# Reading a Binder's Interface, One Edit at a Time

The target is an HTH gntR-type domain-containing protein from Archaea.

Target sequence: MILITVNHNSRDPPYKQIYDQIVYSISIGNLRKGDVIPPSRILAGTLDVNYHTVNKAYQQLRENGIISLSKRRRYVVTEGNRDTRSVDEFFLKEEEIIDDAIARGLRDQEIIEAVKKILTARSKKRYGD

Starting design: QIDFQPILDSKDSPKVKAEKIVEKLNKEPGIKAIAYPLKNEKGEEQPPVIVTNDSQKYIPDLN

Backbone model:
């Protein structure tokens, strides 16, 4: 079951919250390849956010290859092979996260265990364990 | 606080669960919630998306 909401008291802007919730829903298998994403007008009206705020989130999802515009002018979770540019951009950001963790004093093993913990938690949500 | 766990633990379909959750949320002052139907491009029904302006004041993390 997928939940989309916005916390106006968050440090994150609403478009990032919408983006992150869609990405998380995909990561746990609640949104799957080929699923049609709700129209931005529906989100804007219920979330009490500007229509352009929702569109900004959807454009960033599209730019990162996470969703695509179908022939029926609906956004869908991207099917088929990954966009290689989006994969390359992901790895560049991952290096920055790792560099930051090292600078904070985390040891290699602590970083590895943190990544394993996150991946395990997502896998448990996808497969119900 | 609202206890959604009995709805989540029930044997109801995901659609019925979402409708019951939305019904409880909409009883709260200033709260809007919908259960938006989700379909894939083949038209097959998927579990619905709950959309709400409840800034996690009442609704828990559904993950």
């Amino acid at each position: 079951m997928i939940l989309i909401t916005v916390n106006h008291n968050s440090r994150d802007p609403p478009y990032k919250q919408i983006y992150d919730q869609i990405v998380y829903s995909i990561s746990i298998g609640n949104l799957r390849k080929g699923d049609v994403i709700p129209p931005s007008r529906i989100l804007a009206g219920t979330l009490d956010v500007n229509y352009h705020t929702v569109n900004k989130a959807y454009q960033q999802l599209r730019e990162n290859g996470i969703i695509s515009l179908s022939k029926r002018r609906r956004y869908v979770v991207t099917e088929g092979n990954r966009d290689t540019r989006s994969v390359d951009e992901f790895f560049l950001k991952e290096e920055e996260i790792i560099d930051d963790a090292i600078a904070r004093g985390l040891r290699d093993q602590e970083i590895i265990e943190a990544v394993k913990k996150i991946l395990t938690a997502r896998s448990k949500k996808r497969y119900g364990d | 606080q609202i206890d959604f766990q009995p709805i989540l633990d029930s044997k109801d379909s995901p659609k019925v669960k979402a409708e019951k959750i939305v019904e409880k949320l909409n009883k709260e002052p200033g709260i809007k919630a919908i259960a938006y139907p989700l379909k894939n491009e083949k038209g097959e029904e998927q579990p619905p998306v709950i959309v709400t302006n409840d800034s996690q004041k009442y609704i828990p993390d559904l993950n």

Every structure, contact and outcome described here comes from computational prediction, not from laboratory measurement.

## 1. Asn53 to Gln

The starting design is the first baseline. Its Asn53 sits in a loop just after the binder's second strand. What happens if this side chain keeps its amide but grows longer, with Asn53 to Gln? The mutant underperforms the baseline in silico, so the edit is dropped.

In the baseline, Asn53 packs against the target's Leu47 and hydrogen-bonds to the target's Asp48. Gln53 keeps the first contact and loses the second. Nearby, the binder's Lys32 also loses its salt bridge with Asp48. Probably the extra length carries the amide away from a partner that the shorter side chain suits, though the shift at Lys32 may contribute.

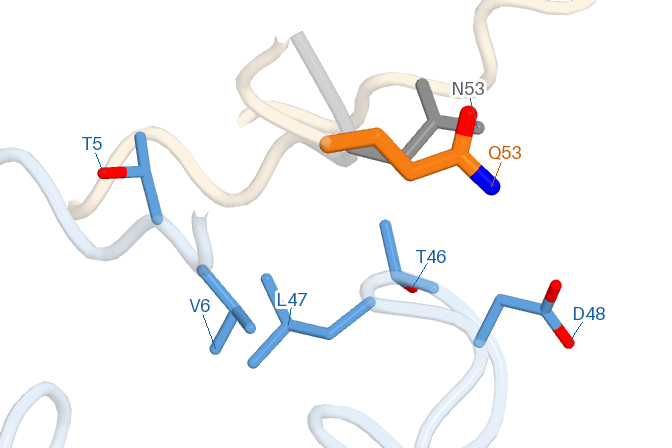
Asn53 to Gln in close-up, with the old side chain in gray, the new one in orange, and the target's Thr5, Val6, Thr46, Leu47 and Asp48 in blue. The close-ups each come from a single predicted structure, whose polar contacts are dashed; the text counts only contacts that most of the models share.

## 2. Lys17 to Asp

Lys17 lies on the binder's second helix. Does it matter if its positive charge becomes a negative one, with Lys17 to Asp? Hardly: predicted affinity stays about level, and the baseline is kept.

Lys17 packs against the target's Met1 in the baseline, while Asp17 makes no steady contact with the target. The binder also settles into a different modelled pose, so a residue-by-residue comparison says little. The cautious inference is that the contact between Lys17 and Met1 is not worth much.

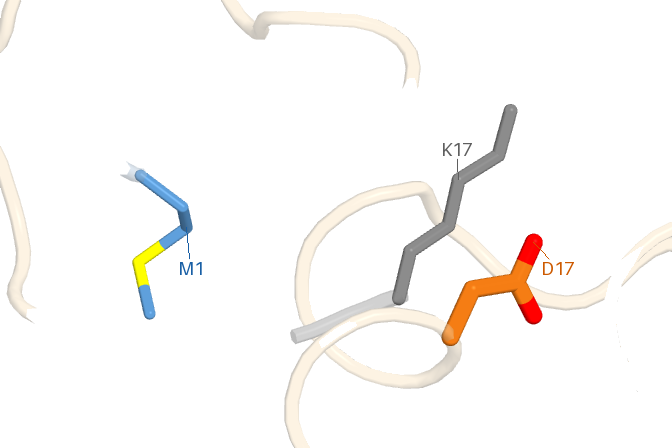
Lys17 to Asp in close-up, with the target's Met1.

## 3. Ala18 to Thr

Next to Lys17 on the same helix is Ala18, one of the smallest side chains there is. Can it take a modest, slightly polar enlargement, Ala18 to Thr? The edit is predicted to diminish binding, and the baseline stays as it was.

The contacts do not show why. Both Ala18 and Thr18 only graze the target's Met1, and the one notable change is elsewhere, where the binder's Gln46 now packs against the target's Asp35. A gain like that does not account for a loss.

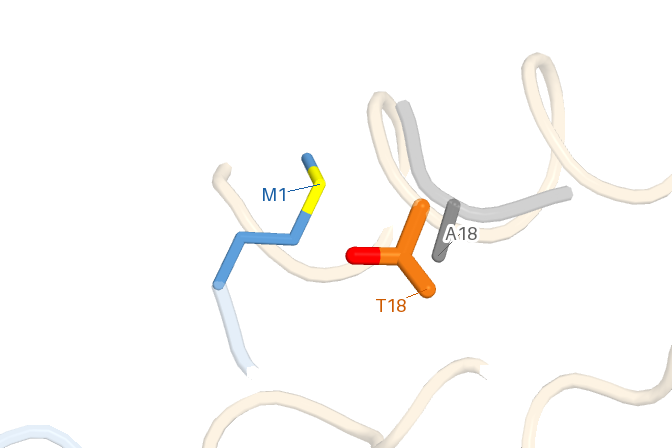
Ala18 to Thr in close-up, with the target's Met1.

## 4. Ala18 to Ile

If Thr is partly polar, what about a purely greasy side chain at the same place, Ala18 to Ile? Predicted affinity falls here too, and the edit is not carried forward.

This time the new side chain does reach the target: Ile18 packs against Met1, where Ala18 made only slight contact. But the binder's Ile21 gives up its own packing on Met1, and Val49 lets go of the target's Pro38. Ile34 gains a contact with the target's Thr46. One reading is that the bulkier residue displaces a neighbor that was already using Met1, so a contact is swapped and not added.

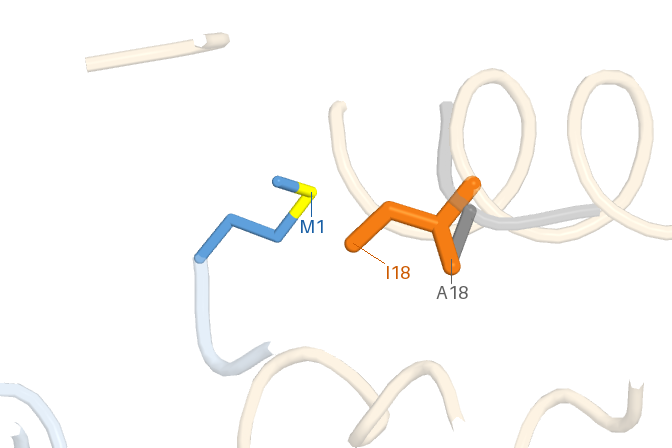
Ala18 to Ile in close-up, with the target's Met1.

## 5. Asn53 to Phe

Back in the loop, would an aromatic ring serve better than an amide beside the target's helix, with Asn53 to Phe? In silico the mutant underperforms, and Asn53 remains in the baseline.

Phe53 packs against both Leu47 and Asp48 of the target, so it has more packing partners than Asn53 had. It has no polar group on its side chain, however, and the hydrogen bond to Asp48 disappears. Lys32 suffers as well, losing its hydrogen bond to the backbone of the target's Gly45, its packing on Thr46 and its salt bridge with Asp48. New packing by Ile34 on Thr46, and by Leu38 on the target's Val36 and Pro38, does not make up the difference. A plausible reason is that a bulky, nonpolar ring suits this partly polar spot poorly.

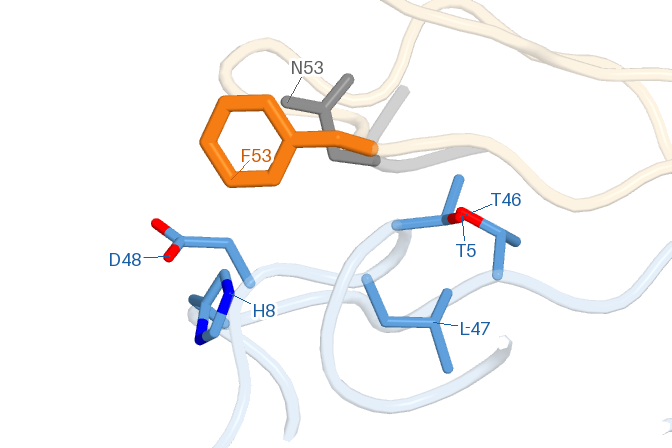
Asn53 to Phe in close-up, with the target's Thr5, His8, Thr46, Leu47 and Asp48.

## 6. Ala18 to Glu

What does a negative charge do at the small helix position, with Ala18 to Glu? It is predicted to diminish binding, and Ala18 stays.

Glu18 packs against the target's Met1, which Ala18 scarcely reaches, so the direct contact grows while the prediction worsens. The whole pose differs from the baseline's, which makes any single contact a weak explanation. Still, Thr, Ile and Glu have little in common except being larger than Ala, so size looks like the likelier problem here.

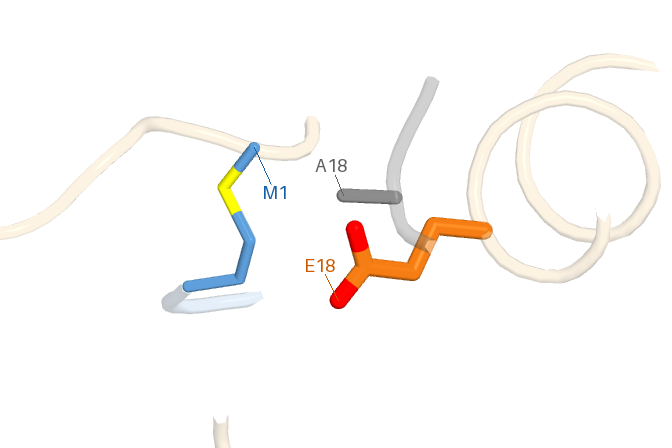
Ala18 to Glu in close-up, with the target's Met1.

## 7. Lys32 to Gln

Lys32, in a loop before the binder's first strand, is charged. How much does the charge count if a neutral, polar side chain replaces it, with Lys32 to Gln? Surprisingly little: the mutant is predicted to bind about as well as the baseline, which is left unchanged.

On paper the losses are heavy. Lys32 hydrogen-bonds to the backbone of the target's Gly45, packs on Thr46 and forms a salt bridge with Asp48, whereas Gln32 has only slight contact with all three. Asn53 loses its hydrogen bond to Asp48, and Val49 its packing on Pro38. The one gain is Ile34 packing on Thr46. Perhaps that gain offsets part of the cost, but the safer lesson is that a salt bridge seen in a model need not be decisive.

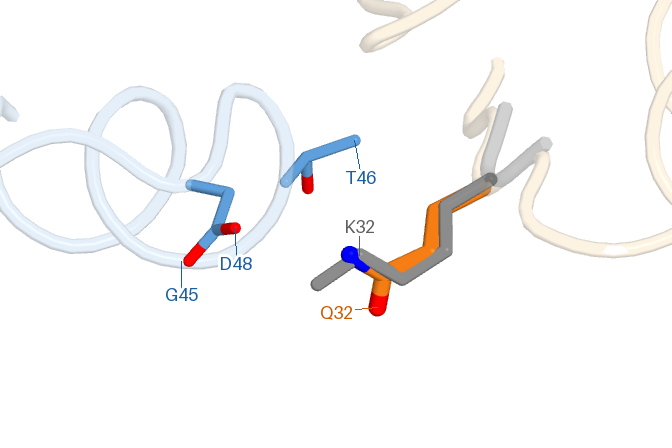
Lys32 to Gln in close-up, with the target's Gly45, Thr46 and Asp48.

## 8. Val49 to Ile

Val49 sits on the binder's second strand. Would one more carbon on this greasy side chain change anything, with Val49 to Ile? Yes: the mutant outperforms the baseline in silico. Val49 to Ile is carried forward, and the baseline now has Ile49.

Both side chains pack against the same target residues, Ile2, Ile4 and Pro38. Around them, Ile34 gains packing on Thr46, while Tyr36 loses its contact with the target's Ile42, and Lys39 and Glu41 lose backbone hydrogen bonds with Val36 and Gly34. The likely benefit is that the larger hydrophobic side chain fills more space among nonpolar neighbors.

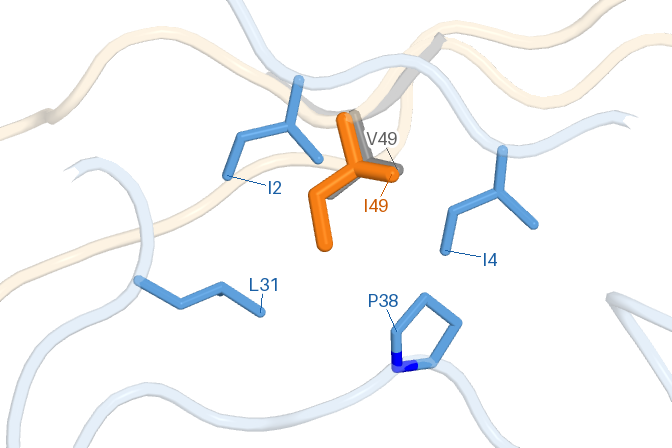
Val49 to Ile in close-up, with the target's Ile2, Ile4, Leu31 and Pro38.

## 9. Ile21 to Arg

The second helix also carries Ile21. Can a long, positively charged side chain stand in for a greasy one, with Ile21 to Arg? Predicted affinity falls, and Ile21 is retained.

Ile21 packs on the target's Met1, and Arg21 only brushes it. Elsewhere Ile34 loses Thr46 and Ile59 loses the target's Leu3, though Tyr58 picks up both Met1 and Leu3, and Ser55 picks up Thr5. The probable reason is that a charged group is a poor replacement for a hydrophobic one against Met1.

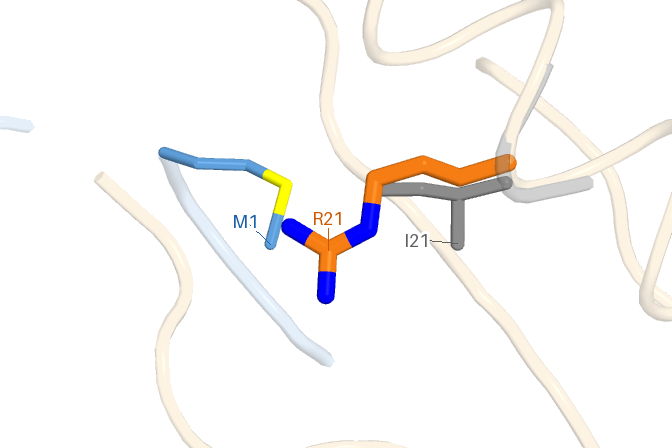
Ile21 to Arg in close-up, with the target's Met1.

## 10. Asn63 to Arg

Asn63 is the binder's last residue. Does a larger, charged side chain find more to hold at this end, with Asn63 to Arg? The prediction is a near tie, so the baseline stands.

Asn63 packs on the target's Tyr24 and Ile28, hydrogen-bonds to Asn30, and uses its backbone to hydrogen-bond to Lys125. Arg63 keeps only the packing on Tyr24. Losing that much with no clear penalty suggests that the chain end contributes modestly, whatever its list of contacts implies.

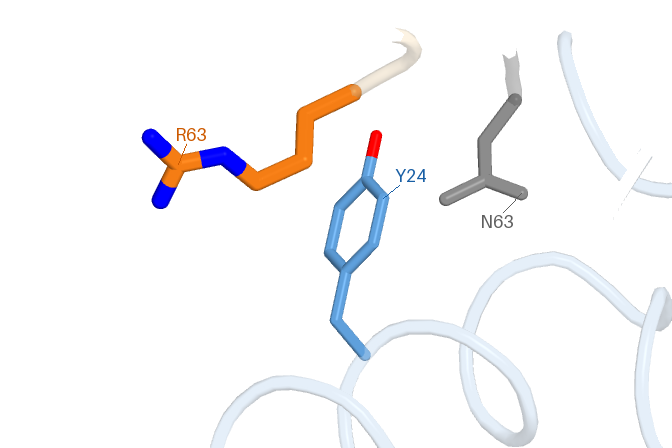
Asn63 to Arg in close-up, with the old binder laid onto the new pose and the target's Tyr24 shown.

## 11. Lys17 to Gln

Asp reversed the charge at position 17. What if the charge is simply removed and the side chain stays polar, with Lys17 to Gln? Predicted affinity is essentially unchanged, and Lys17 remains.

The packing of Lys17 on the target's Met1 shrinks to a light touch with Gln17. Together with the Asp mutant, this suggests that neither the positive charge nor a firm hold on Met1 is needed from this position.

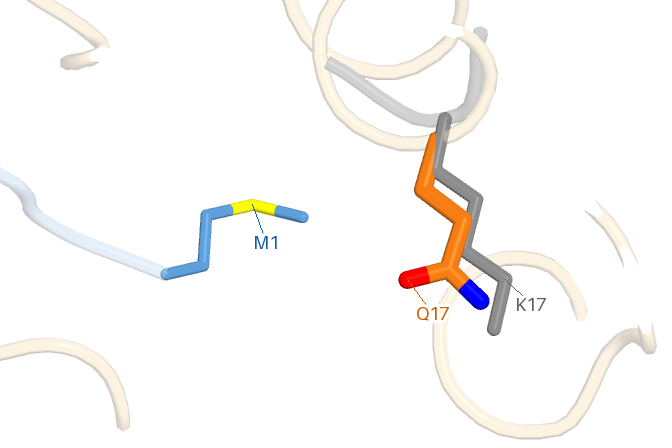
Lys17 to Gln in close-up, with the target's Met1.

## 12. Lys17 to Phe

Met1 is nonpolar, so should an aromatic side chain be the better partner, with Lys17 to Phe? The model disagrees: this mutant underperforms the baseline, and the edit is set aside.

Phe17 packs on Met1 just as Lys17 does, so the listed contacts offer no explanation for the drop. What can be said is that position 17 accepts polar replacements at no clear predicted cost, but not this large, greasy one.

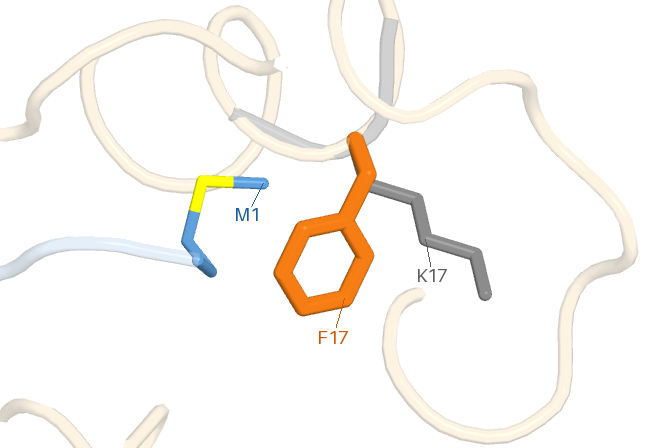
Lys17 to Phe in close-up, with the target's Met1.

## 13. Leu8 to Ile

Leu8 belongs to the binder's first helix. Does rearranging the same number of carbons matter, with Leu8 to Ile? The two versions are predicted to perform about equally, and the baseline keeps Leu8.

Leu8 scarcely meets the target's Met1, and Ile8 has no steady contact at all. With so little at stake and such similar chemistry, a flat result is unsurprising.

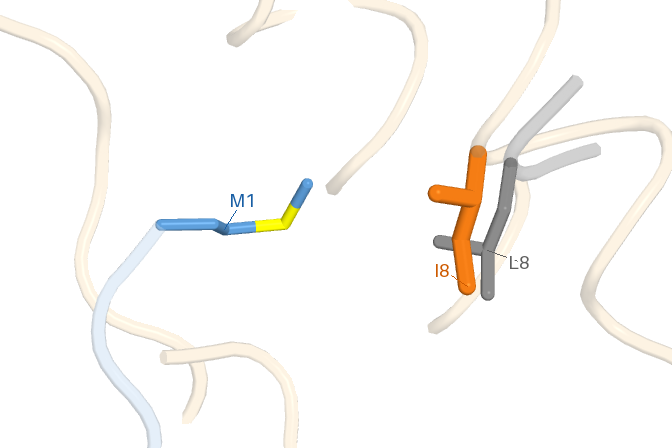
Leu8 to Ile in close-up, with the target's Met1.

## 14. Asn53 to Tyr

Phe lacked a polar group. Does an aromatic ring that carries a hydroxyl do better, with Asn53 to Tyr? It does much worse: predicted affinity falls sharply, and Asn53 stays.

Asn53 packs on the target's Leu47 and hydrogen-bonds to Asp48. For Tyr53, the model does not settle on a trustworthy arrangement, so no replacement contacts can be read. The size of the drop is clear, but its mechanism is not. Bulk is a reasonable suspect, since Gln and Phe are also larger than Asn and also fare worse.

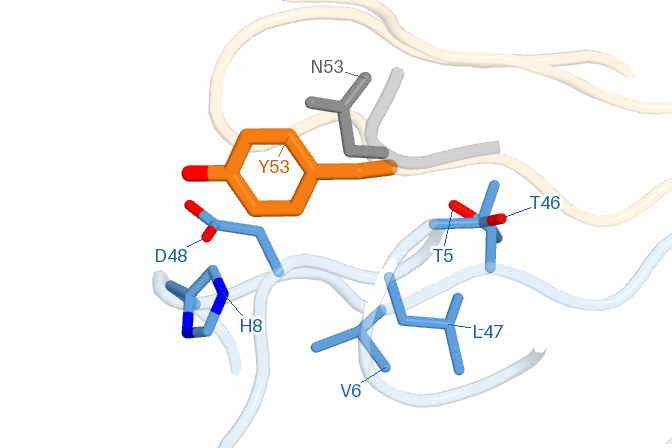
Asn53 to Tyr in close-up, with the target's Thr5, Val6, His8, Thr46, Leu47 and Asp48.

## 15. Ala33 to Leu

Ala33 opens the binder's first strand. Is there room for a bigger hydrophobic side chain, with Ala33 to Leu? The edit is predicted to diminish binding by a large margin, and it goes no further.

Both Ala33 and Leu33 make only slight contact with the target's Thr46. Ile34 and Tyr36 even gain packing on Ile42, and Glu41 gains a hydrogen bond to the target's Ser70, while Leu38 loses Leu31. These changes do not explain so large a fall. Strain within the binder is possible, but the contacts cannot show it.

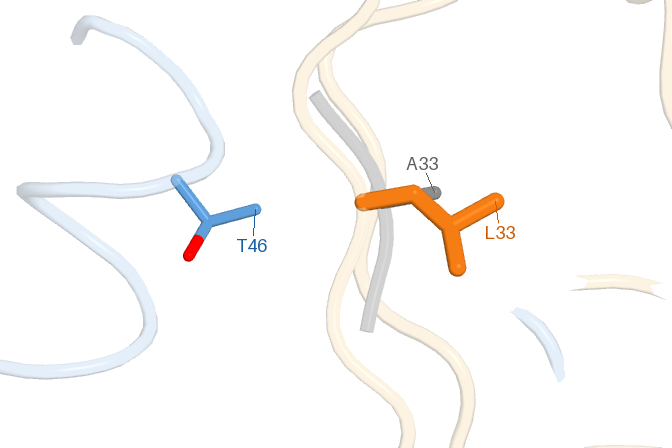
Ala33 to Leu in close-up, with the target's Thr46.

## 16. Leu62 to Gly

What is the side chain of Leu62, near the end of the binder, actually worth? Leu62 to Gly removes it. Predicted affinity falls, and Leu62 is kept.

Leu62 packs on the target's Met1 and Leu3. Gly62 has only faint contact with Met1 and Lys125. The simplest inference is that hydrophobic contact is lost, because glycine has no side chain to supply it.

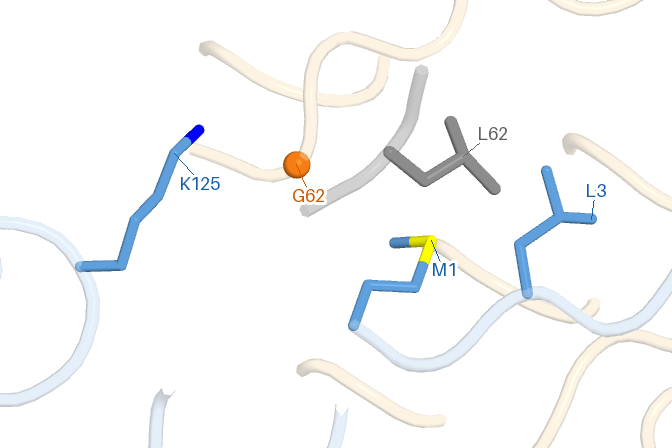
Leu62 to Gly in close-up, with the target's Met1, Leu3 and Lys125.

## 17. Ile34 to Ser

On the first strand, can a small polar side chain replace a greasy one, with Ile34 to Ser? It can, at no clear predicted cost or gain, so the baseline is unaltered.

Ile34 packs on the target's Thr46, and Ser34 hydrogen-bonds to it instead. Tyr36 gains Ile42, Leu38 exchanges Leu31 for Val36, and Glu41 regains its backbone hydrogen bond with Gly34. Thr46 has both a methyl and a hydroxyl group, which may be why either kind of partner serves.

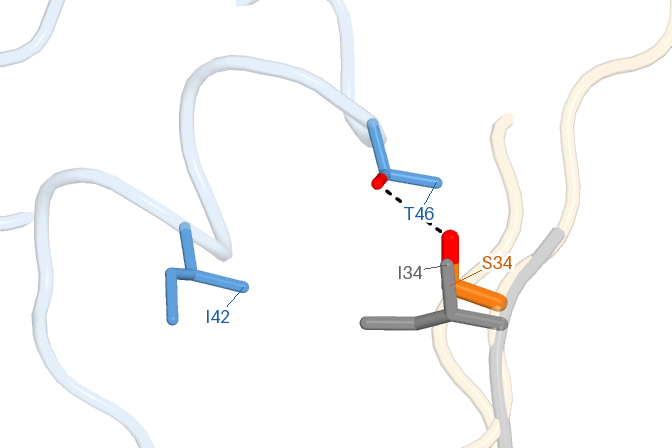
Ile34 to Ser in close-up, with the target's Ile42 and Thr46.

## 18. Pro47 to Gln

Pro47 sits in the loop leading into the second strand. What does a flexible, polar side chain do there, with Pro47 to Gln? It is predicted to boost binding, so the edit joins Val49 to Ile in the baseline.

Pro47 packs on the target's Met1. Gln47 instead hydrogen-bonds to the backbone of Met1 and to Asn30, and also packs on Asn30. Farther off, Lys39 and Glu41 regain backbone hydrogen bonds with Val36 and Gly34, and Glu41 packs on Val76. The likely reason is that Gln offers polar partners what proline's side chain cannot, though the distant gains may help too.

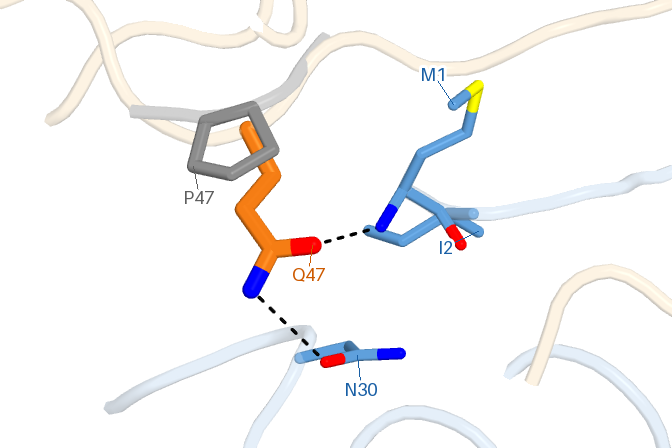
Pro47 to Gln in close-up, with the target's Met1, Ile2 and Asn30.

The best design overall is this last mutant, which carries Val49 to Ile and Pro47 to Gln. In silico it outperforms the starting design by a large margin.

Final design: QIDFQPILDSKDSPKVKAEKIVEKLNKEPGIKAIAYPLKNEKGEEQQPIIVTNDSQKYIPDLN

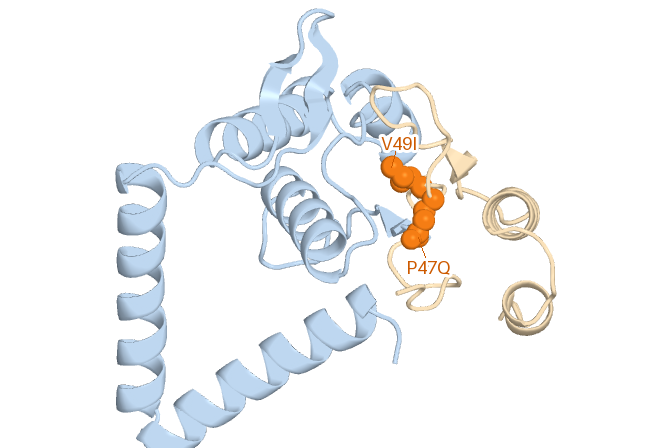
The whole final complex, with the target in pale blue, the binder in pale orange, and the side chains that differ from the start as orange spheres.

## What this target wants from a binder

The predictions favor a binder whose second strand runs along the target's first residues. In the final model, Ile50 and Thr52 form backbone hydrogen bonds with the target's Ile2 and Ile4, and Val51 packs on Leu43, Thr46 and Leu47. None of these three positions is edited here, so their importance is inferred from contacts alone.

At position 49, the target's Ile2, Ile4 and Pro38 favor a hydrophobic side chain, with Ile predicted better than Val. Positions 21 and 62 also appear to need greasy side chains near Met1, since Arg at the first and Gly at the second are both predicted to weaken binding. Position 47 favors Gln, which can hydrogen-bond near Met1 and Asn30.

Position 53 favors a compact polar residue: Asn is predicted better than Gln, Phe or Tyr. Its hydrogen bond to Asp48 may matter, but the Lys32 to Gln mutant loses that bond too without a clear penalty, so size may matter as much.

Avoid enlarging Ala18 or Ala33, even when the contacts look harmless or improved. Avoid Phe at position 17, where Lys, Asp and Gln are predicted to be about equal. The edits tried at positions 8, 32, 34 and 63 change little, which makes those places more tolerant, at least of those replacements. Above all, the predictions do not reward counting contacts: a new one helps only if the rest of the interface can accommodate it.